The target was a DUF3617 family protein from Sphingomonadales.

Target sequence: METVKTMRVKQTLAALAIGASCMLAAPALGQKPPLAMLDELEHGDWELRERGVPGPARSICLDNGRKLIQLRHPGLACSSVIVDDKANDVTVQYTCKGQGYGRTHVRRETNALIQIESQGIVDGLPFSYVAEGRRAGACRG

Starting minibinder sequence: QKFFDEPLTKEKLDIFFNDMYDDLMASKKYTEKKEKKEKDKGEKKKLKKFLKRFDKEEKFLDKFKEKLKENIEKGLEALKEFFKN

Backbone model:
Amino acid sequence: METVKTMRVKQTLAALAIGASCMLAAPALGQKPPLAMLDELEHGDWELRERGVPGPARSICLDNGRKLIQLRHPGLACSSVIVDDKANDVTVQYTCKGQGYGRTHVRRETNALIQIESQGIVDGLPFSYVAEGRRAGACRG
Amino acid sequence: QKFFDEPLTKEKLDIFFNDMYDDLMASKKYTEKKEKKEKDKGEKKKLKKFLKRFDKEEKFLDKFKEKLKENIEKGLEALKEFFKN
């Protein structure tokens, strides 16, 4: 409960300006961080089914949706540029100097269903990856 | 690692793309040498497919670089217009 004796009451306009500072924090609510769509994807075990590739889907434990950017260069600290960052579509170009690079587009259909397209160079060879990702459950530990 | 947090400049764009071009060209040259020495018809055909994909990727990077460069230049032009007044 606000106390009447605080200078905040006498500074009602300043407290409203501090309340506008809460509204400035509300710009943080109205202003999404970069790649917010990836952060919104459900955590868990995801199955990635590559288009035109027979056999079982690839499983990945997704505790951070940004892992989808560098699927073919896992664990490398690469430089990147956000090419497109929309509500349901993100595209990131990344380079791992000397280790290749990639360009990944993720389209969200739901927070549990995505389409991934990625192309670039890995292990000295060109790659092209097109897959549907679907959350299948909790991560298998 | 903080490439996202800093303004993209033409100089940073050039470095970013030159690193990718270097990796692409090194991979292409290695693949060309391997293809020339390969005796198995199936493997040789697979390597030739990779060479075509390297060419397609190079063309894409060229177009992509020019598109990002154009966007940076448009930002610079807006600043110039602002400061004219």
């Amino acid at each position: 409960m606000e106390t009447v004796k605080t200078m905040r009451v006498k500074q009602t306009l300043a407290a409203l300006a501090i309340g506008a500072s809460c509204m400035l924090a509300a710009p943080a609510l109205g202003q999404k961080p970069p790649l917010a769509m990836l952060d919104e994807l459900e955590h868990g075990d995801w199955e990635l089914r590559e288009r035109g590739v027979p056999g079982p889907a690839r499983s990945i434990c997704l505790d951070n949706g940004r892992k989808l950017i560098q699927l073919r260069h896992p664990g490398l600290a690469c430089s990147s540029v956000i090419v497109d960052d929309k509500a349901n579509d993100v595209t990131v170009q990344y380079t791992c100097k000397g280790q290749g690079y990639g360009r990944t587009h993720v389209r969200r259909e739901t927070n549990a269903l995505i389409q991934i397209e990625s192309q670039g160079i890995v292990d000295g060879l060109p790659f092209s990856y097109v897959a549907e990702g679907r959350r299948a459950g909790a991560c298998r530990g | 690692q903080k490439f996202f947090d800093e303004p993209l400049t033409k100089e940073k764009l050039d470095i970013f793309f030159n690193d990718m071009y270097d990796d692409l060209m090194a991979s292409k040259k290695y693949t060309e040498k391997k293809e020339k020495k390969e005796k198995d018809k199936g493997e040789k055909k697979k390597l030739k497919k990779f060479l075509k994909r390297f060419d397609k990727e190079e063309k894409f990077l060229d177009k992509f670089k020019e598109k990002l460069k154009e966007n940076i230049e448009k930002g610079l032009e807006a600043l110039k217009e602002f400061f004219k007044n």

All structures, and every gain, loss or neutral effect described here, were computed rather than measured.

## Round 1

Carrying D23R+F54L, the binder was predicted to interact far more weakly than the starting design, which served as the first incumbent. Binder Asp23 had hydrogen-bonded to the backbone of target Gly98 and Gly100, while binder Phe54 had rested on target Ile121, Leu125 and Pro126. The variant could not be placed reliably on the target, so neither mutation could be singled out.

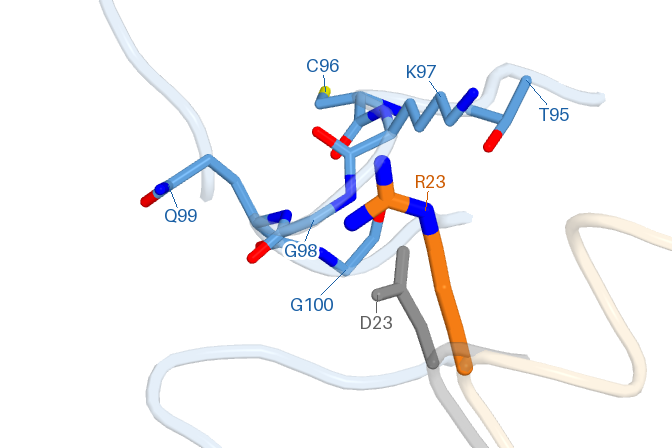
D23R, overlaid on the incumbent's pose near target Gly98 and Gly100, with the old side chain in gray, the new in orange and target residues in blue. These views use one predicted model apiece and draw its polar contacts as dashes; only those that persist from model to model count as bonds in the text.

## Round 2

L24W+R53L did essentially nothing to predicted binding and was not retained. Binder Leu24 had packed against target Ile121, whereas tryptophan only grazed Tyr101 and Ile121. Leucine in place of binder Arg53 left Phe127 and merely brushed Pro126. The binder also moved, bringing its Ser27 and Tyr30 into new contacts that may have offset these losses.

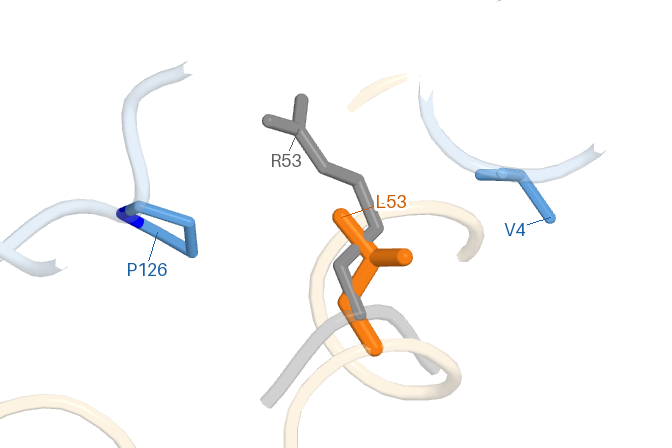
R53L and target Pro126, with the old binder overlaid on the new pose.

## Round 3

For F3M+F50L, the predicted outcome was little change in affinity, and the incumbent stayed. Binder Phe3 had touched target Ser80, but methionine found no stable partner. Leucine at binder position 50 kept target Pro126 and gave up Leu125. Neither phenylalanine appeared essential in this background.

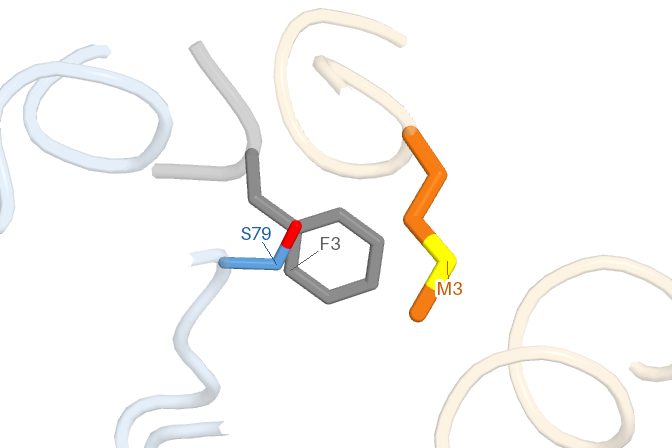
F3M and target Ser79, with the old binder overlaid on the new pose.

## Round 4

In the F16Y+L61P variant, the binder's predicted hold was far weaker than the incumbent's. Binder Phe16 had spanned two target strands, Ser79 to Val81 and Gln93 to Thr95; tyrosine reached only the first. Proline removed the contact of binder Leu61 with target Tyr101 and, lacking a backbone amide hydrogen, may have distorted the second helix.

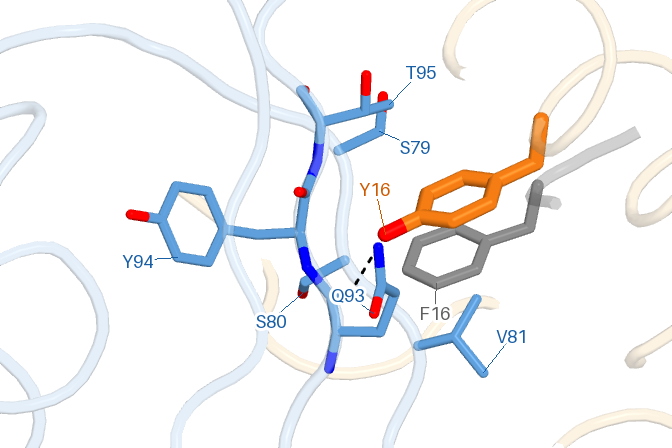
F16Y near target Ser79 to Val81 and Gln93 to Thr95, with the old binder overlaid on the new pose.

## Round 5

The modeled interface after F3W+F4L was plausibly more stable, and this variant became the incumbent. In a shifted pose, binder Trp3 lay against target Ser79, where phenylalanine had met Ser80. Binder Leu4 kept the contacts of Phe4 with target Ser80 and Ile82 and exchanged Val81 for Leu35. A branched aliphatic group may have suited these nonpolar neighbors, although the two mutations were not tested separately.

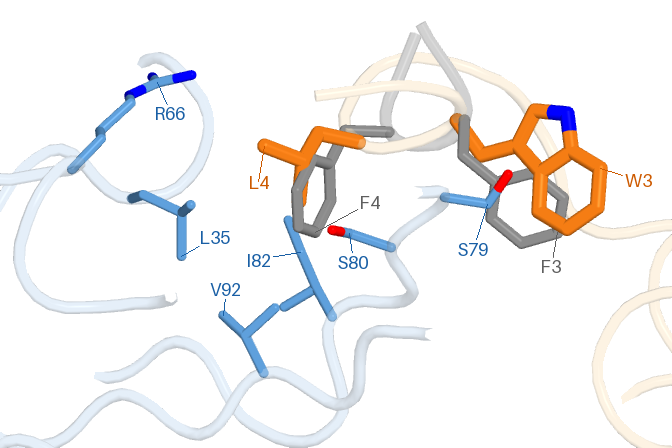
F3W+F4L near target Leu35, Ser79, Ser80 and Ile82, with the old binder overlaid on the new pose.

## Round 6

The modeled complex suggested that L4N+F16W greatly loosened binding relative to the incumbent. Polar asparagine lost all the packing of binder Leu4, and the backbone hydrogen bond between binder Lys2 and target Ser80 disappeared. Tryptophan at binder position 16 hydrogen-bonded to target Ser79 and Thr95 but no longer packed against Ser79 or Tyr94. The new polar bonds apparently did not make up for the lost contacts.

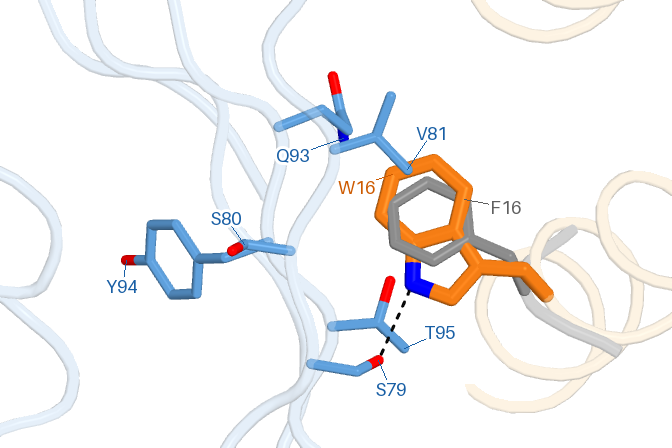
F16W beside target Ser79 to Val81 and Gln93 to Thr95.

## Round 7

With D23W+S27T, the computed interaction was far weaker than the incumbent's, and no dependable pose emerged. Binder Asp23 had sat against target Gly98 and Gly100, and binder Ser27 had touched Ile121 and hydrogen-bonded to the Gly124 backbone. Both replacements were larger, so crowding against the target backbone was a possible cause.

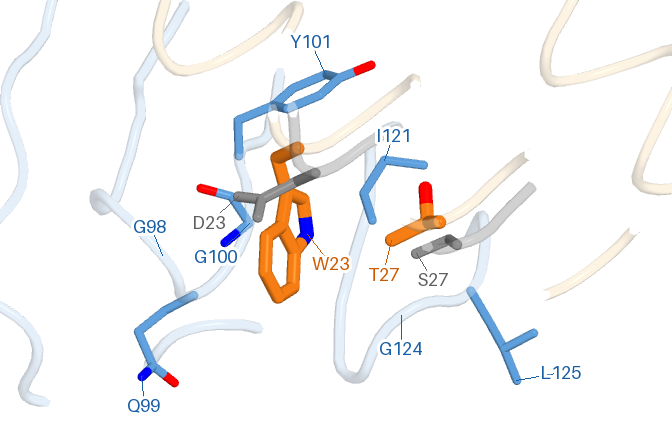
D23W+S27T near target Gly98, Gly100, Ile121 and Gly124.

## Round 8

Q1H+S27L reduced predicted binding and was discarded. Histidine kept the packing of binder Gln1 on target Ile69 and Gln70 but hydrogen-bonded to Gln70 instead of Ser80. Leucine at binder position 27 reached target Ile121, Leu125 and Pro126, yet could not reproduce the serine's bond to Gly124. As the pose shifted, binder Phe50 and Phe54 each lost packing, so the added nonpolar bulk may have displaced existing contacts.

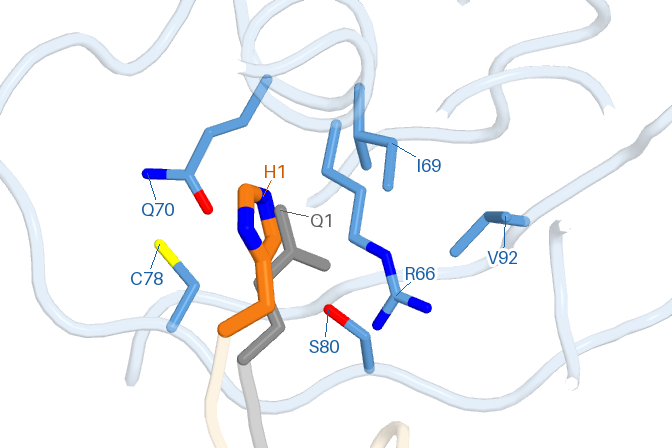
Q1H near target Ile69, Gln70 and Ser80.

## Round 9

The predicted outcome of D23I+F83D was a large gain in affinity, and the variant replaced the incumbent. Isoleucine gave up the backbone hydrogen bonds of binder Asp23, stayed against target Gly98 and Gly100, and extended to Tyr101 and Ile121. The binder resettled, and its Asp19 hydrogen-bonded to target Thr95 and the Lys97 backbone.

A compact nonpolar group plausibly fitted here better than a carboxylate, or than the larger arginine and tryptophan tried earlier. Binder position 83 made no lasting target contact as either residue, but an indirect contribution could not be excluded.

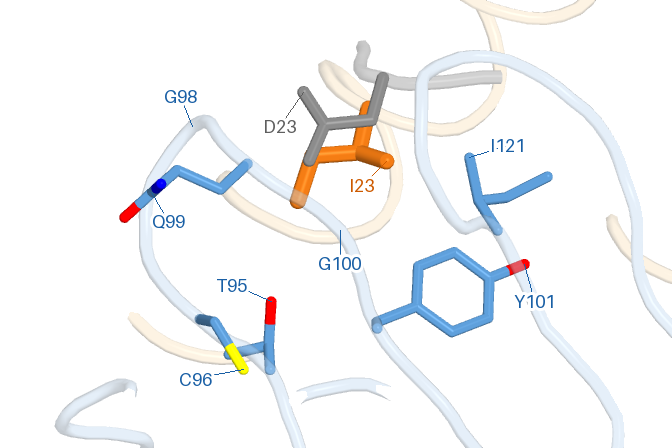
D23I among target Gly98, Gly100, Tyr101 and Ile121.

## Round 10

In the F82Y+K84N variant, the predicted hold on the target was essentially unchanged, and the incumbent remained. Both positions lay near the binder's C-terminus and had no persistent target contact before or after mutation, consistent with the neutral result.

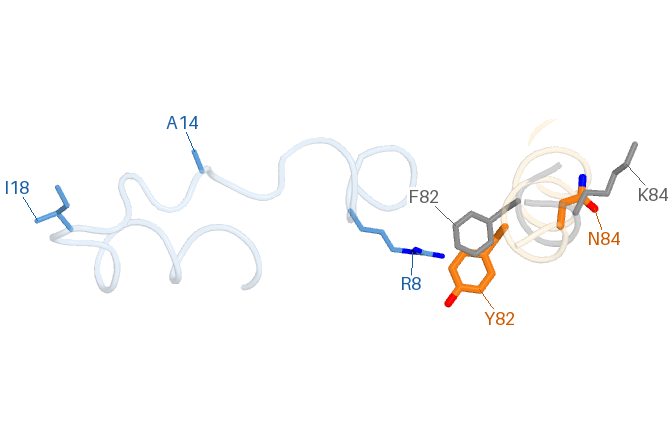
F82Y+K84N, shown with target Arg8, Ala14 and Ile18.

## Round 11

After Q1N+D83Y, the modeled interface was plausibly less stable than the incumbent's. Binder Gln1 had packed against target Ile69, Gln70 and Ser80 and hydrogen-bonded to Gln70 and the Arg66 backbone. The shorter asparagine bonded to Gln70 and Ser80 but lost the packing and the link to Arg66, perhaps for lack of reach. Binder position 83 stayed off the interface, while binder Asp19 lost target Thr95.

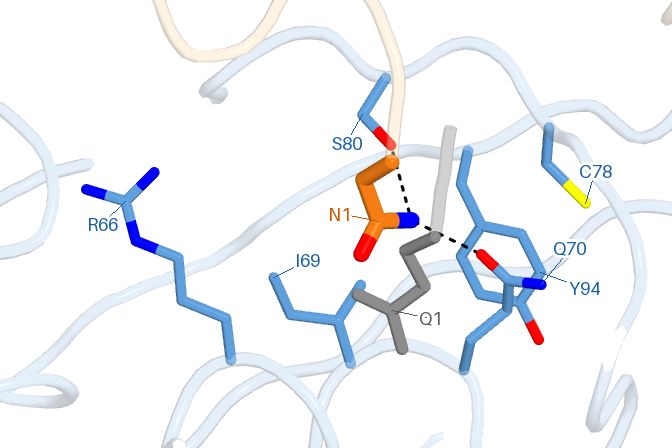
Q1N near target Arg66, Ile69, Gln70 and Ser80.

## Round 12

Modeling suggested that E57F+K74A loosened binding severely, leaving no credible pose. In the incumbent, binder Glu57 formed a salt bridge with target Arg103 and both packed against and hydrogen-bonded to Tyr101. Phenylalanine could supply neither polar interaction. Binder Lys74 had no stable target contact, making the glutamate the likelier, though unproven, source of the loss.

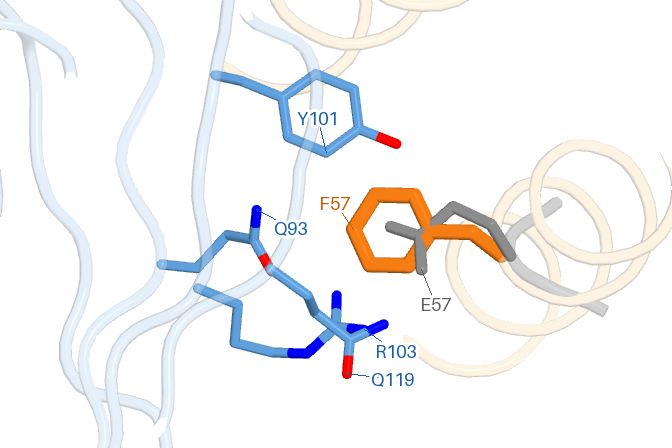
E57F, overlaid on the incumbent's pose near target Tyr101 and Arg103.

## Round 13

Carrying L4Y+F16M, the binder was expected to interact more weakly than the incumbent. Tyrosine at binder position 4 kept only target Ile82, losing Leu35 and Ser80. Methionine retained only Val81 and Gln93 from the broad footprint of binder Phe16, suggesting that a flexible chain covered the strands less well than a flat ring. The binder's N-terminus also lost hydrogen bonds to target Arg66 and Cys78.

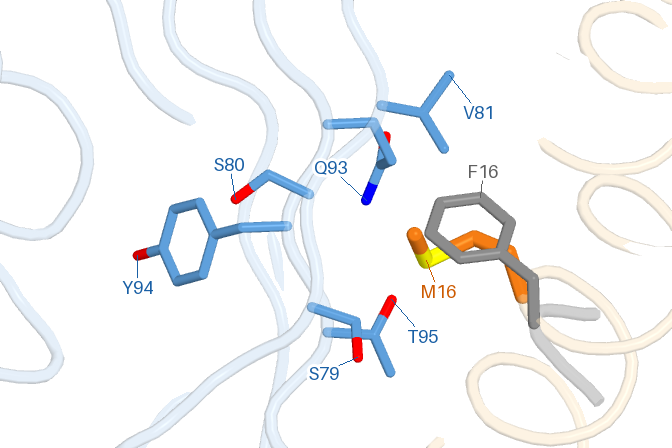
F16M beside target Ser79 to Val81 and Gln93 to Thr95.

## Round 14

E57G+G75Y sharply reduced predicted binding, and the complex could not be modeled with confidence. Glycine removed the side chain linking binder position 57 to target Tyr101 and Arg103, and may also have destabilized the helix. Binder Gly75 had been off the interface. Together with round 12, this pointed to a need for the glutamate, although each test included a second mutation.

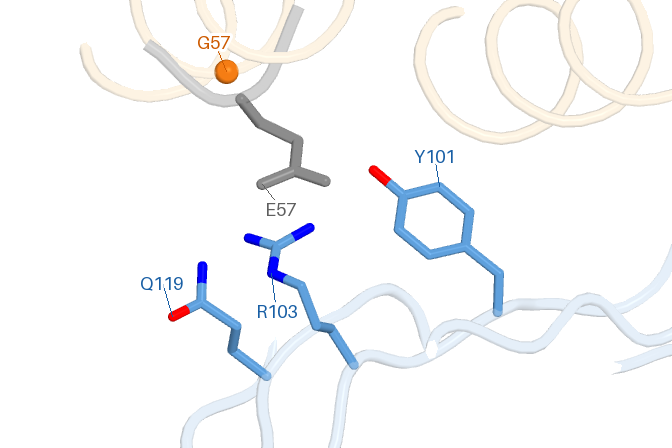
E57G, overlaid on the incumbent's pose near target Tyr101 and Arg103.

## Round 15

For F16L+M20L, the prediction was a loss of affinity relative to the incumbent. Leucine at binder position 16 touched only target Val81, whereas leucine at position 20 preserved the methionine's contacts with Gln93, Thr95 and Tyr101. Binder Asp19 also lost its bonds to target Thr95 and Lys97. The reduced coverage at position 16 seemed the more likely cause.

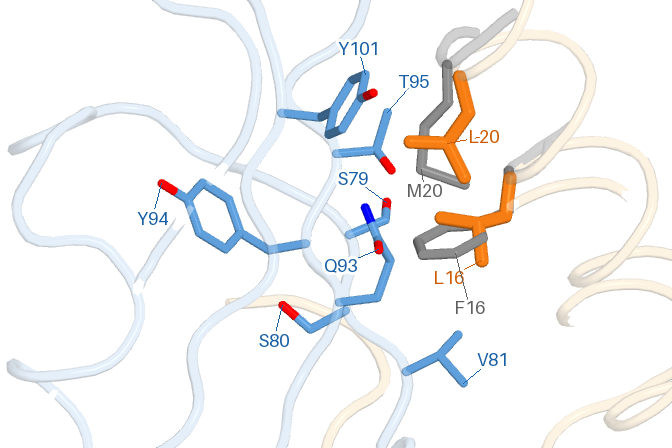
F16L+M20L near target Val81, Gln93, Thr95 and Tyr101.

## Round 16

In the P7R+M20E variant, the computed hold was weaker than the incumbent's. Binder position 7 had no steady target partner as either residue. Glutamate kept the packing of binder Met20 and added hydrogen bonds to target Gln93 and Thr95, but binder Asp19 lost Thr95. The cost of partly burying a charge, or the removal of proline from the binder's loop, may have outweighed the new bonds.

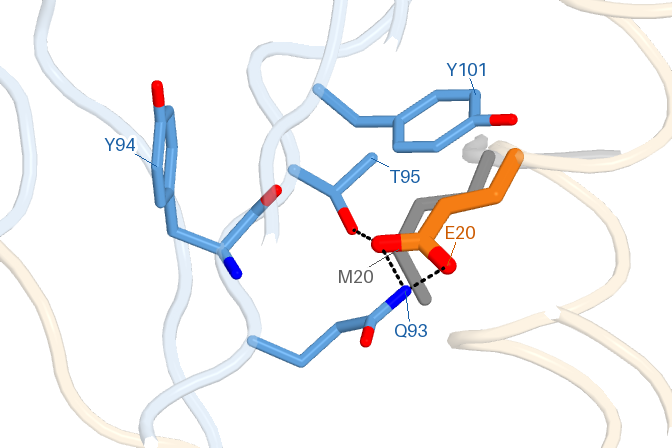
M20E beside target Gln93, Thr95 and Tyr101.

## Round 17

The modeled interface after T31L+A78Y was plausibly far less stable, and the incumbent was kept. Binder position 31 touched target Leu125 as either residue, and tyrosine at binder position 78 reached target Pro34 and Ile82, which alanine had not. In the shifted pose, binder Gln1, Tyr30 and Lys34 lost contacts with target Arg66, Gly124 and Leu125, respectively. These changes did not readily explain so large a decline.

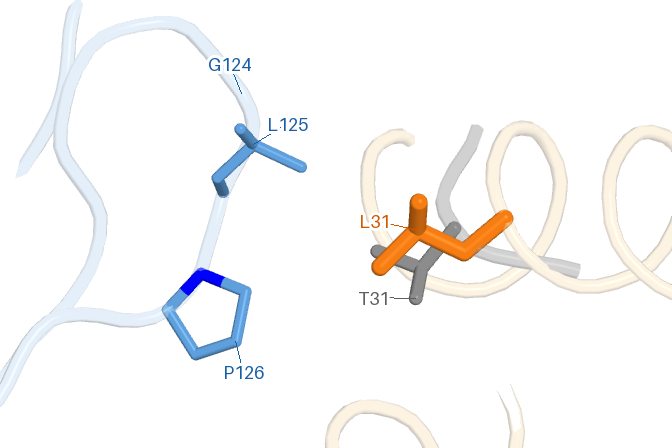
T31L near target Gly124, Leu125 and Pro126.

## Final design and target preferences

The best design was the round 9 variant, carrying F3W+F4L+D23I+F83D. It had a confidently modeled interface and was predicted to bind far better than the starting design.

Final sequence: QKWLDEPLTKEKLDIFFNDMYDILMASKKYTEKKEKKEKDKGEKKKLKKFLKRFDKEEKFLDKFKEKLKENIEKGLEALKEFDKN

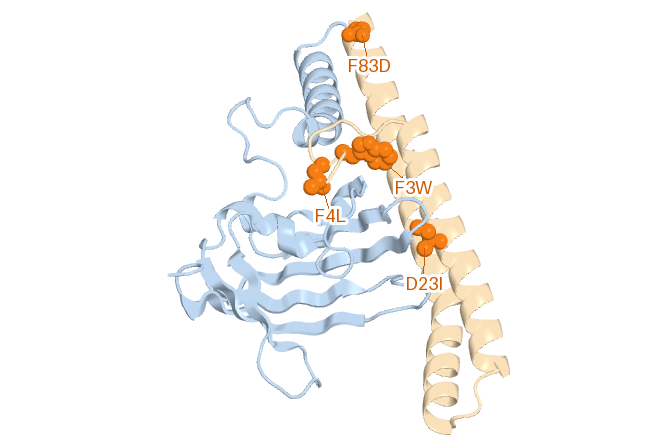
The final complex, with the target in pale blue, the binder in pale orange and side chains differing from the start as orange spheres.

Because mutations came in pairs, preferences at single positions remained inferences. The predictions favored phenylalanine at binder position 16, lying across the target's Ser79 to Val81 and Gln93 to Thr95 strands, with nonpolar Met20 beside it. They favored a compact hydrophobic residue, isoleucine, at binder position 23, against target Gly98, Gly100, Tyr101 and Ile121. In the binder's N-terminal loop, the preferred combination was Trp3 on target Ser79 and Leu4 against Leu35 and Ile82.

The favored polar contacts were binder Glu57 with target Tyr101 and Arg103, binder Gln1 with Arg66 and Gln70, binder Asp19 with Thr95 and Lys97, and the small binder Ser27 with the Gly124 backbone. Binder positions 24, 50, 53, 82 and 84 appeared tolerant of the substitutions tried.

The predictions argued against replacing binder Phe16 or Glu57, and against arginine or tryptophan at position 23, larger residues at 27, asparagine or tyrosine at 4, glutamate at 20 and proline within the second helix. Added hydrogen bonds or nonpolar contacts generally did not improve predicted binding when established contacts were lost alongside them.